The target was a putative ribonuclease (polynucleotidyl transferase) from a Sodalis prophage.

Target sequence: MMNHLMIDIETLGVRASAPLAAIGAVFFEPSTGQLGKAFYARVDPRSDEAAGARAEVDTALWWLRQDTEARAELIIEPRSSARDALNAFLNYINASQIPAGRKHLNIWCKGGNFDVGILDAAFERHGLPIPWHYWRVRDMRTLQCLAQATGYCSPARQILKHHTGEDAYYQAQVVAEIWQRHSDAFIEHC

Starting nanobody, numbered sequentially along the chain: QVQLQESGGGLVQAGGSLRLSCAASGRTDGITAIAWFRQTPGKEREFVAAIYLKNGYTLYADSVKGRLTISRGNAKNTVSLQMNVLKPDDTAVYYCAADTDDPEDDEDYWGQGTQVTVSS

A model of the two together, with the target as the first chain:
Amino acid sequence: MMNHLMIDIETLGVRASAPLAAIGAVFFEPSTGQLGKAFYARVDPRSDEAAGARAEVDTALWWLRQDTEARAELIIEPRSSARDALNAFLNYINASQIPAGRKHLNIWCKGGNFDVGILDAAFERHGLPIPWHYWRVRDMRTLQCLAQATGYCSPARQILKHHTGEDAYYQAQVVAEIWQRHSDAFIEHC
Amino acid sequence: QVQLQESGGGLVQAGGSLRLSCAASGRTDGITAIAWFRQTPGKEREFVAAIYLKNGYTLYADSVKGRLTISRGNAKNTVSLQMNVLKPDDTAVYYCAADTDDPEDDEDYWGQGTQVTVSS
């Protein structure tokens, strides 16, 4: 049973009120690097603003400076409403987990106060339950910091088209590589 | 500790209905969600439906949408699964499970299961 979920999102802001533009996720097993079921949804951020999200000018300007393919992902149709995308994401998570496994579900993200903070707020403004426990959230940047201090080098990032599904795969690969780098150091009885 | 007990299983003809009940006892004040799963021999448990108790939000597996309804039961600390238009493929042992809001409670809470058999 895979109980590690890598999440990556695209947004029109960095604060919790930021509108969602995409949700990407993939289950993975860090001890083997095996990938499980993936999820990807393009979100209409106007639907999220209708529910109370607020776009941020600095983030809009940042997107204007990105490559053409990255910018295109914000406007490719069709897009789901934020509520429909979040409901589909709930179904994806629950279909892949035993419900007692929510206590054992590990949520990975690159910057937990960004991805999870924005998702927590999005679930709440749409009246949907949050599908994870807050104490199970893992920040991959913290893990990377430790690994880099001991000489780990992340794989070269391909020329990626800011696609949250592909970003989630890469991030899961990085976590799995760091995890396996340390597997021989596991304490047998703790 | 939380204990869960399922009831309401049995034999029913295809197209028929059953109503399953999940009763929680023990330290129930921390339960945040109750879900139903089912299992056929030789297969992994399959998610069926869940209810989040704080706001009443419900989720359903695609295979059961429109036929099954999860709701709070009439008795305190109970959850019901109304099963309509049953098919032979719905034959399984049905388990309820509970999730709790205590970060220090690692226990998995499952009932013992109730058999549902749908004859053709």

All structures and binding outcomes here were computed, with no experimental affinity measurements behind them.

The first trial assessed Thr32Ser/Leu59Phe, and the variant was predicted to bind more strongly than the starting design. In CDR1, Ser32 hydrogen-bonded to target Arg102, which threonine had only grazed. In CDR2, Leu59 had rested on target Leu90, whereas the broader phenylalanine ring lay across Asn91, Asn94 and Ala95 of the same helix. Either change could have outweighed the lost contact between framework Phe47 and target Asn94. The variant became the baseline.

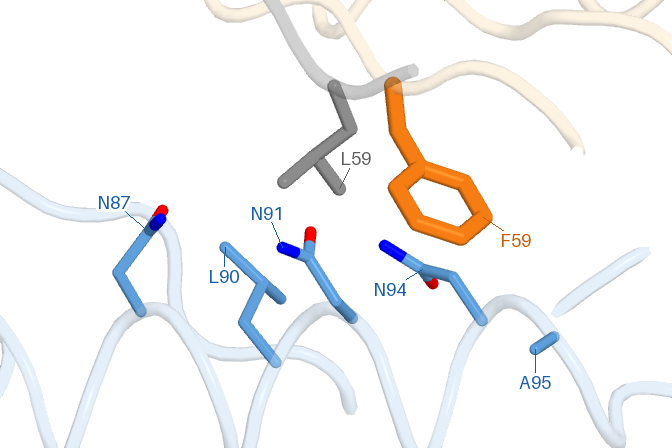
Leu59Phe beside target Leu90, Asn91, Asn94 and Ala95, with the old side chain gray, the new one orange and target residues blue. Dashes in these pictures mark polar contacts in a single prediction; the description keeps to bonds found in a majority of the models.

Relative to this baseline, Ser32Phe/Phe59Ser seemed to disfavor complex formation in the model. Phe32 packed against target Arg102 instead of hydrogen-bonding to it. Ser59 traded the ring's packing for hydrogen bonds to target Asn91 and Asn94, and binder Phe47 regained its contact. New hydrogen bonds did not guarantee a gain, perhaps because these polar groups could bond to water equally well.

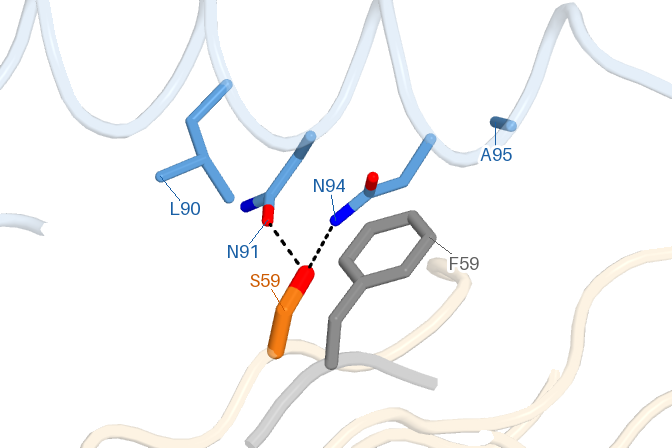
Phe59Ser beside target Asn91, Asn94 and Ala95.

The Ile34Met/Asn55Gln variant was expected to show stronger binding than the baseline. Neither residue at CDR1 position 34 touched the target consistently. In CDR2, Asn55 had just brushed the target's Gly127–Pro129 loop, while glutamine, one methylene longer, packed against Leu128 and Pro129. Extra reach was the visible explanation, although an indirect effect of Met34 remained possible. Both replacements were carried forward.

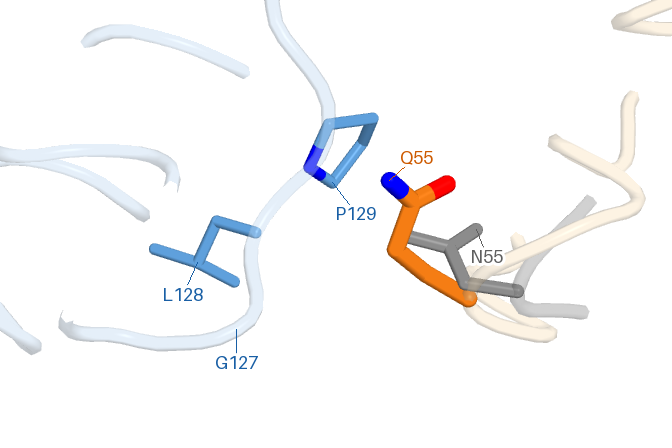
Asn55Gln beside target Gly127, Leu128 and Pro129.

Thr100Leu/Tyr109Trp was predicted to make the nanobody a poorer binder than the baseline. In CDR3, Thr100 had hydrogen-bonded to target Lys103 and, through a backbone bond, to His133; leucine kept neither bond. Position 109 stayed at the fringe of target Lys103 with either ring. Binder Asp101 also lost its salt bridge to target Arg102, suggesting a disturbance of the surrounding polar network.

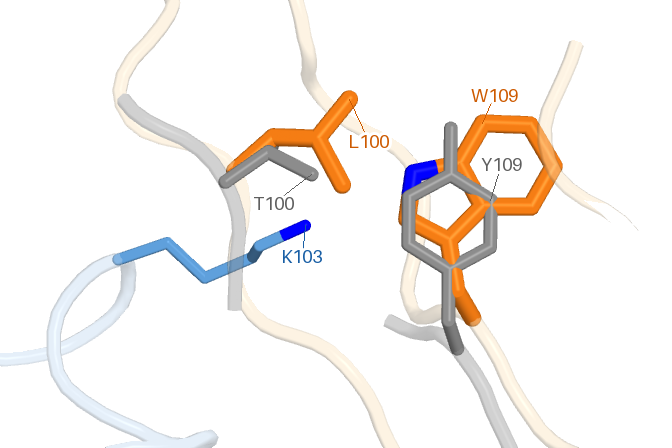
Thr100Leu and Tyr109Trp near target Lys103.

When Tyr52Ile/Asp99Leu/Pro103Val/Glu107Gln was assessed, its computed binding was far weaker than the baseline's, and no reliable pose emerged. In CDR2, Tyr52 had hydrogen-bonded to target Asn94 and packed against Pro99, Arg102 and Pro129. In CDR3, Asp99 had formed a salt bridge with target Arg102 and a hydrogen bond with His133, neither possible for a leucine side chain. Binder Pro103 had rested on target Trp135, and Glu107 had made a backbone hydrogen bond to target Lys103. Losing the ring and the charge at 99 was a plausible cause, but the replacements could not be separated.

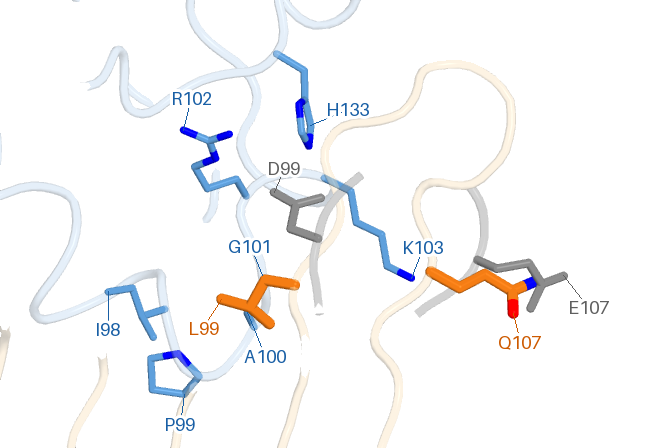
Asp99Leu and Glu107Gln near target Arg102, Lys103 and His133.

Ala50Tyr/Tyr52Ile/Phe59Ser/Asp108Ser appeared to strongly disfavor the modelled complex relative to the baseline, again leaving its geometry uncertain. The variant removed two packing rings from CDR2 and the CDR3 aspartate that had hydrogen-bonded to target His104. It also placed a bulky tyrosine where Ala50 had fitted against target Pro99, possibly causing crowding.

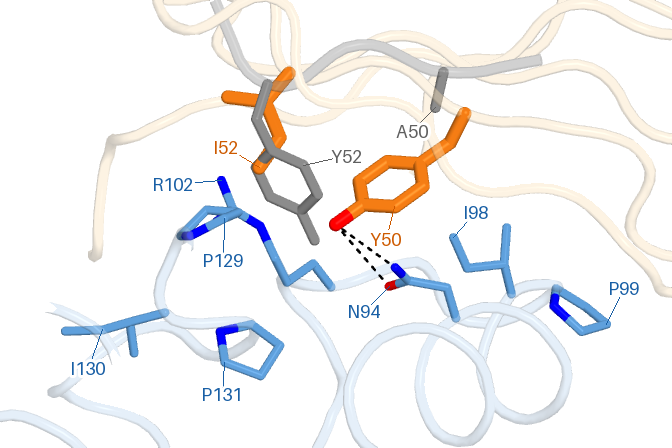
Tyr52Ile and Ala50Tyr near target Asn94, Pro99, Arg102 and Pro129.

For Thr100Glu/Asp108Gln, the prediction was much weaker binding than the baseline. Glu100 lost threonine's hydrogen bonds to target Lys103 and His133, and Gln108 lost aspartate's bond to target His104. The salt bridge from binder Asp105 to target Lys103 disappeared too. Adding an acid near a lysine was not enough, probably because the longer side chains did not fit the existing geometry.

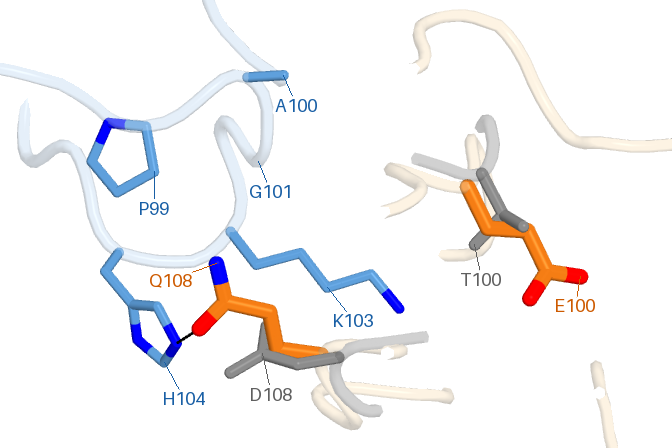
Asp108Gln and Thr100Glu near target Lys103 and His104.

Against the baseline, Tyr52His/Pro103Ser was predicted to yield a poorer binder. Ser103 still packed on target Trp135, but the smaller His52 ring retained only Pro129 among tyrosine's target partners. Binder Gln55, Tyr57 and Phe59 also lost contacts, which suggested that a large ring at 52 helped seat CDR2.

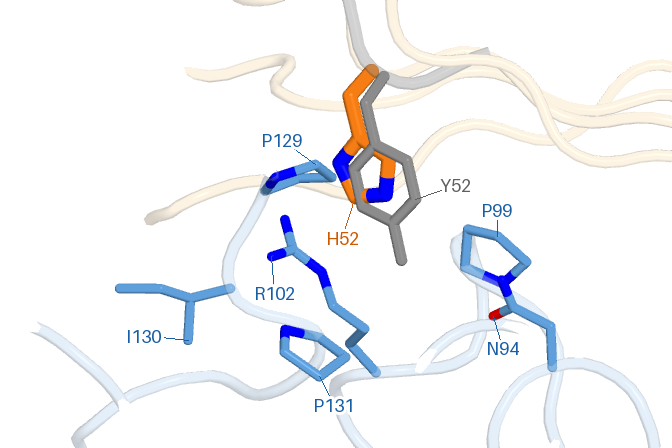
Tyr52His near target Asn94, Pro99, Arg102 and Pro129.

The next trial assessed Tyr52Trp/Phe59Leu/Thr100Ile/Asp101Glu, which bound less strongly than the baseline in the calculation. Trp52 packed against target Pro99 and Pro129 but lacked tyrosine's hydrogen bond to Asn94. Leu59 covered only Asn94 of the target helix, and Ile100 lost threonine's hydrogen bonds. Glu101 preserved aspartate's interactions with target Arg102 and His133, leaving the other three replacements as likelier causes.

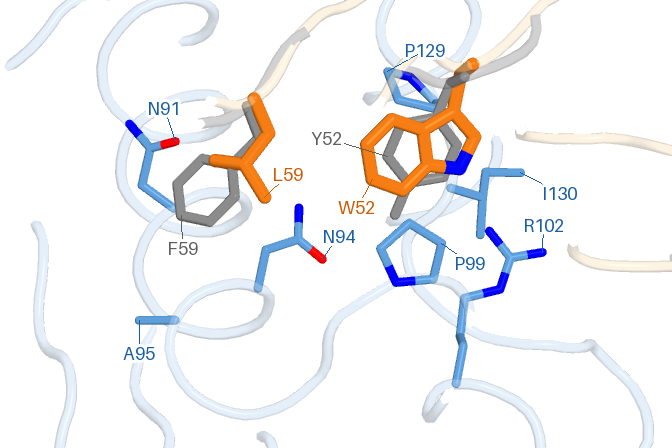
Tyr52Trp and Phe59Leu near target Asn91, Asn94, Ala95, Pro99 and Pro129.

Gly30Thr/Tyr52Trp/Asp101Glu/Asp105Lys seemed to favor the predicted complex relative to the baseline. With binder Phe59 and Thr100 retained, Trp52 packed against target Ile98, Arg102 and Pro129. Binder Tyr57 gained a hydrogen bond to target Asn94 while losing one to Asn87, and Phe47 and Gln55 extended their packing.

There were other costs. Glu101 lost the salt bridge to target Arg102, and Ser32 its hydrogen bond there. Lys105 kept the backbone bond to target Lys103 but not the salt bridge, while Thr30 in CDR1 made no lasting contact. Better packing may have compensated, though the contacts did not fully explain the gain. All four replacements entered the baseline.

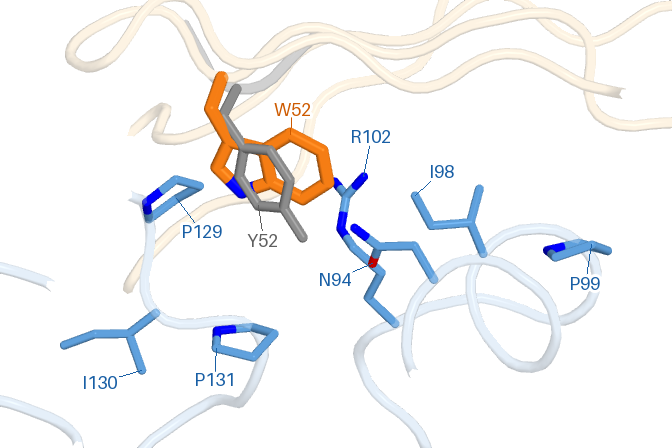
Tyr52Trp near target Ile98, Arg102 and Pro129.

The Tyr57Val/Pro103Leu variant was expected to bind far more weakly than this new baseline. Tyr57 had spanned target Leu90 and Pro129 and hydrogen-bonded to Asn91 and Asn94; valine reached only Pro129. Since Leu103 still packed on target Trp135, the missing ring was the likelier cause, and contacts gained by binder Ser32, Ala50 and Asp108 did not make up the loss.

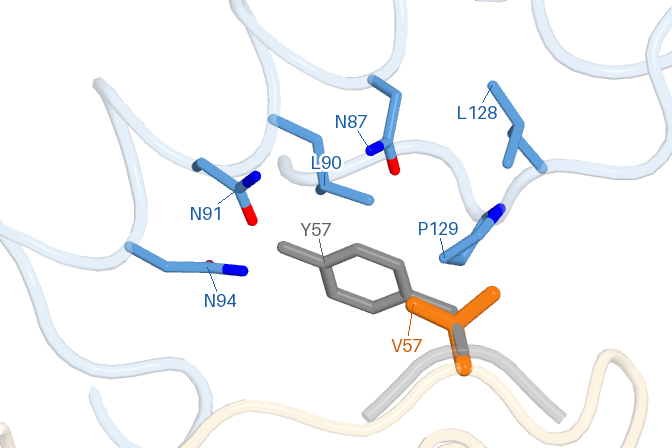
Tyr57Val near target Leu90, Asn91, Asn94 and Pro129.

Asp99Tyr/Lys105Phe/Asp106Phe/Asp108Met was predicted to leave a much poorer binder than the baseline, with no dependable docking arrangement. Binder Asp106 and Asp108 had been peripheral, and Lys105 had made only a backbone bond. Asp99, however, had formed salt bridges with target Arg102 and Lys103. Substituting hydrophobic residues for three acids probably suited this basic patch badly.

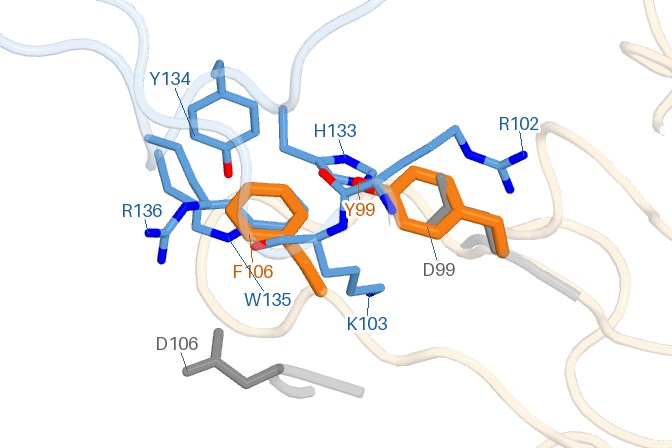
Asp99Tyr and Asp106Phe near target Arg102, Lys103 and His133, with the variant laid onto the baseline pose.

On assessment, Asp99Pro/Thr100Gly/Glu101Gln/Pro103Ile showed far weaker computed binding than the baseline and could not be placed with confidence. It removed the Asp99 carboxylate and the Thr100 hydroxyl, both directed at the target's basic patch. Glu101 had been marginal, while Pro103 had packed on target Trp135. Moving proline and introducing glycine may also have reshaped CDR3.

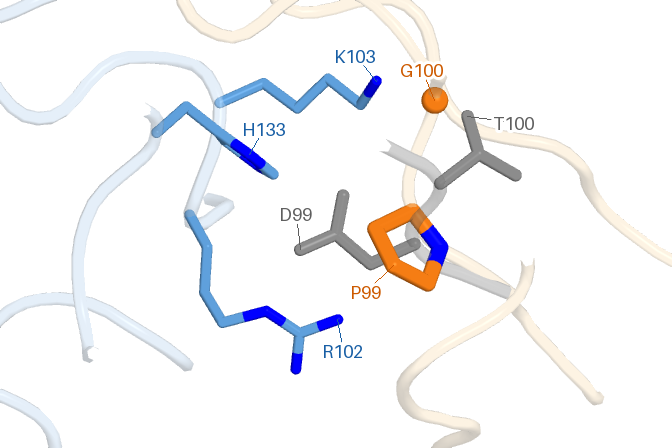
Asp99Pro and Thr100Gly near target Arg102, Lys103 and His133, with the variant laid onto the baseline pose.

Relative to the baseline, Ala33Gly/Tyr57Asn/Asp99Gln/Glu107Ile appeared to heavily disfavor complex formation, and the model gave no trustworthy pose. Binder Ala33 and Glu107 had scarcely met the target, so the loss of the Tyr57 ring and the Asp99 charge offered the simpler explanation. Amide side chains could hydrogen-bond, but could supply neither broad packing nor salt bridges.

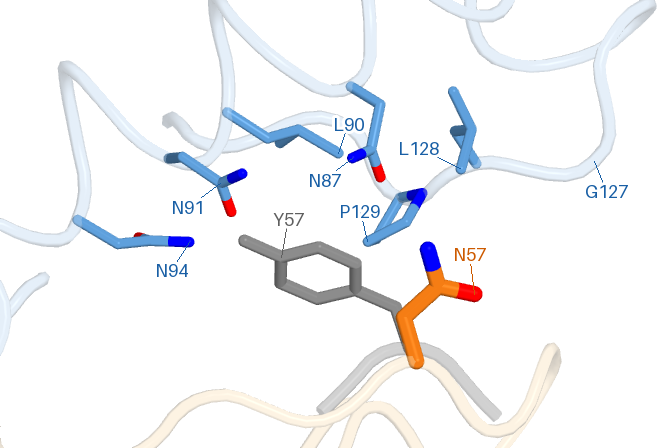
Tyr57Asn near target Leu90, Asn91, Asn94 and Pro129, with the variant laid onto the baseline pose.

The Ala50Leu/Tyr57Phe/Thr100Val/Asp106Arg variant was expected to bind about on par with the baseline. Phe57 lost tyrosine's hydrogen bonds but still spanned target Leu90 and Pro129. Val100, close to threonine in size, kept the backbone bond to target Lys103, though not the side-chain bond. Leu50 added packing on target Pro99, Ser32 regained its bond to Arg102, and Arg106 remained peripheral. Shape may have mattered more than the hydroxyls, or gains may have offset losses. The baseline was kept.

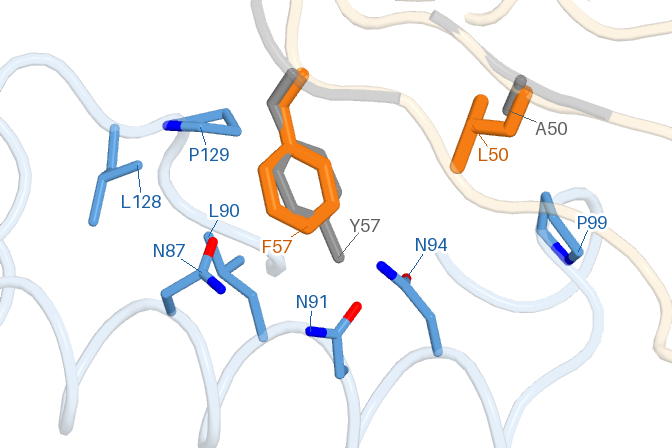
Tyr57Phe and Ala50Leu near target Leu90, Pro99 and Pro129.

The best design therefore carried Gly30Thr/Thr32Ser/Ile34Met/Tyr52Trp/Asn55Gln/Leu59Phe/Asp101Glu/Asp105Lys. It was predicted to bind far better than the starting nanobody, through a confidently modelled interface.

Final sequence: QVQLQESGGGLVQAGGSLRLSCAASGRTDTISAMAWFRQTPGKEREFVAAIWLKQGYTFYADSVKGRLTISRGNAKNTVSLQMNVLKPDDTAVYYCAADTEDPEKDEDYWGQGTQVTVSS

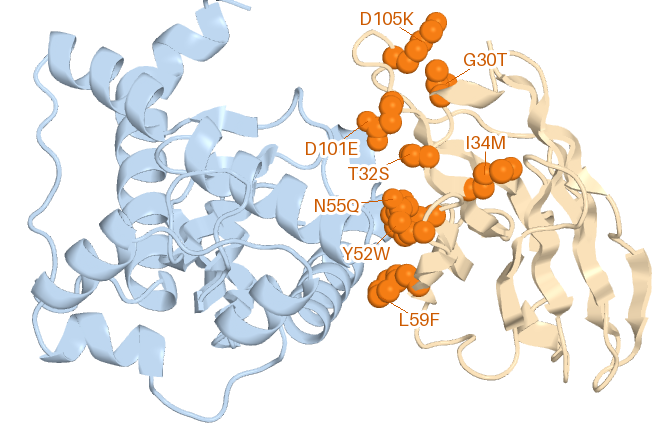
The final complex, with the target pale blue, the binder pale orange and side chains differing from the start shown as orange spheres.

The predictions favored an aromatic CDR2 face against the target's Leu90–Ala95 helix and Gly127–Pro129 loop: tryptophan or tyrosine at binder position 52, tyrosine or perhaps phenylalanine at 57, and phenylalanine at 59. Gln55 extended this face along the loop, and framework Phe47 covered target Ile98 and Pro99. In CDR3, they favored Asp99 against target Arg102, Lys103 and His133, a compact threonine or perhaps valine at 100, and Pro103 against target Trp135. Position 105 contributed a backbone bond and did not need an acid.

Because replacements came in groups, these preferences remained inferences. The predictions argued against shrinking the CDR2 rings, lengthening the side chain at 100 and, above all, removing the charge at 99, since every variant lacking it lost a reliable pose.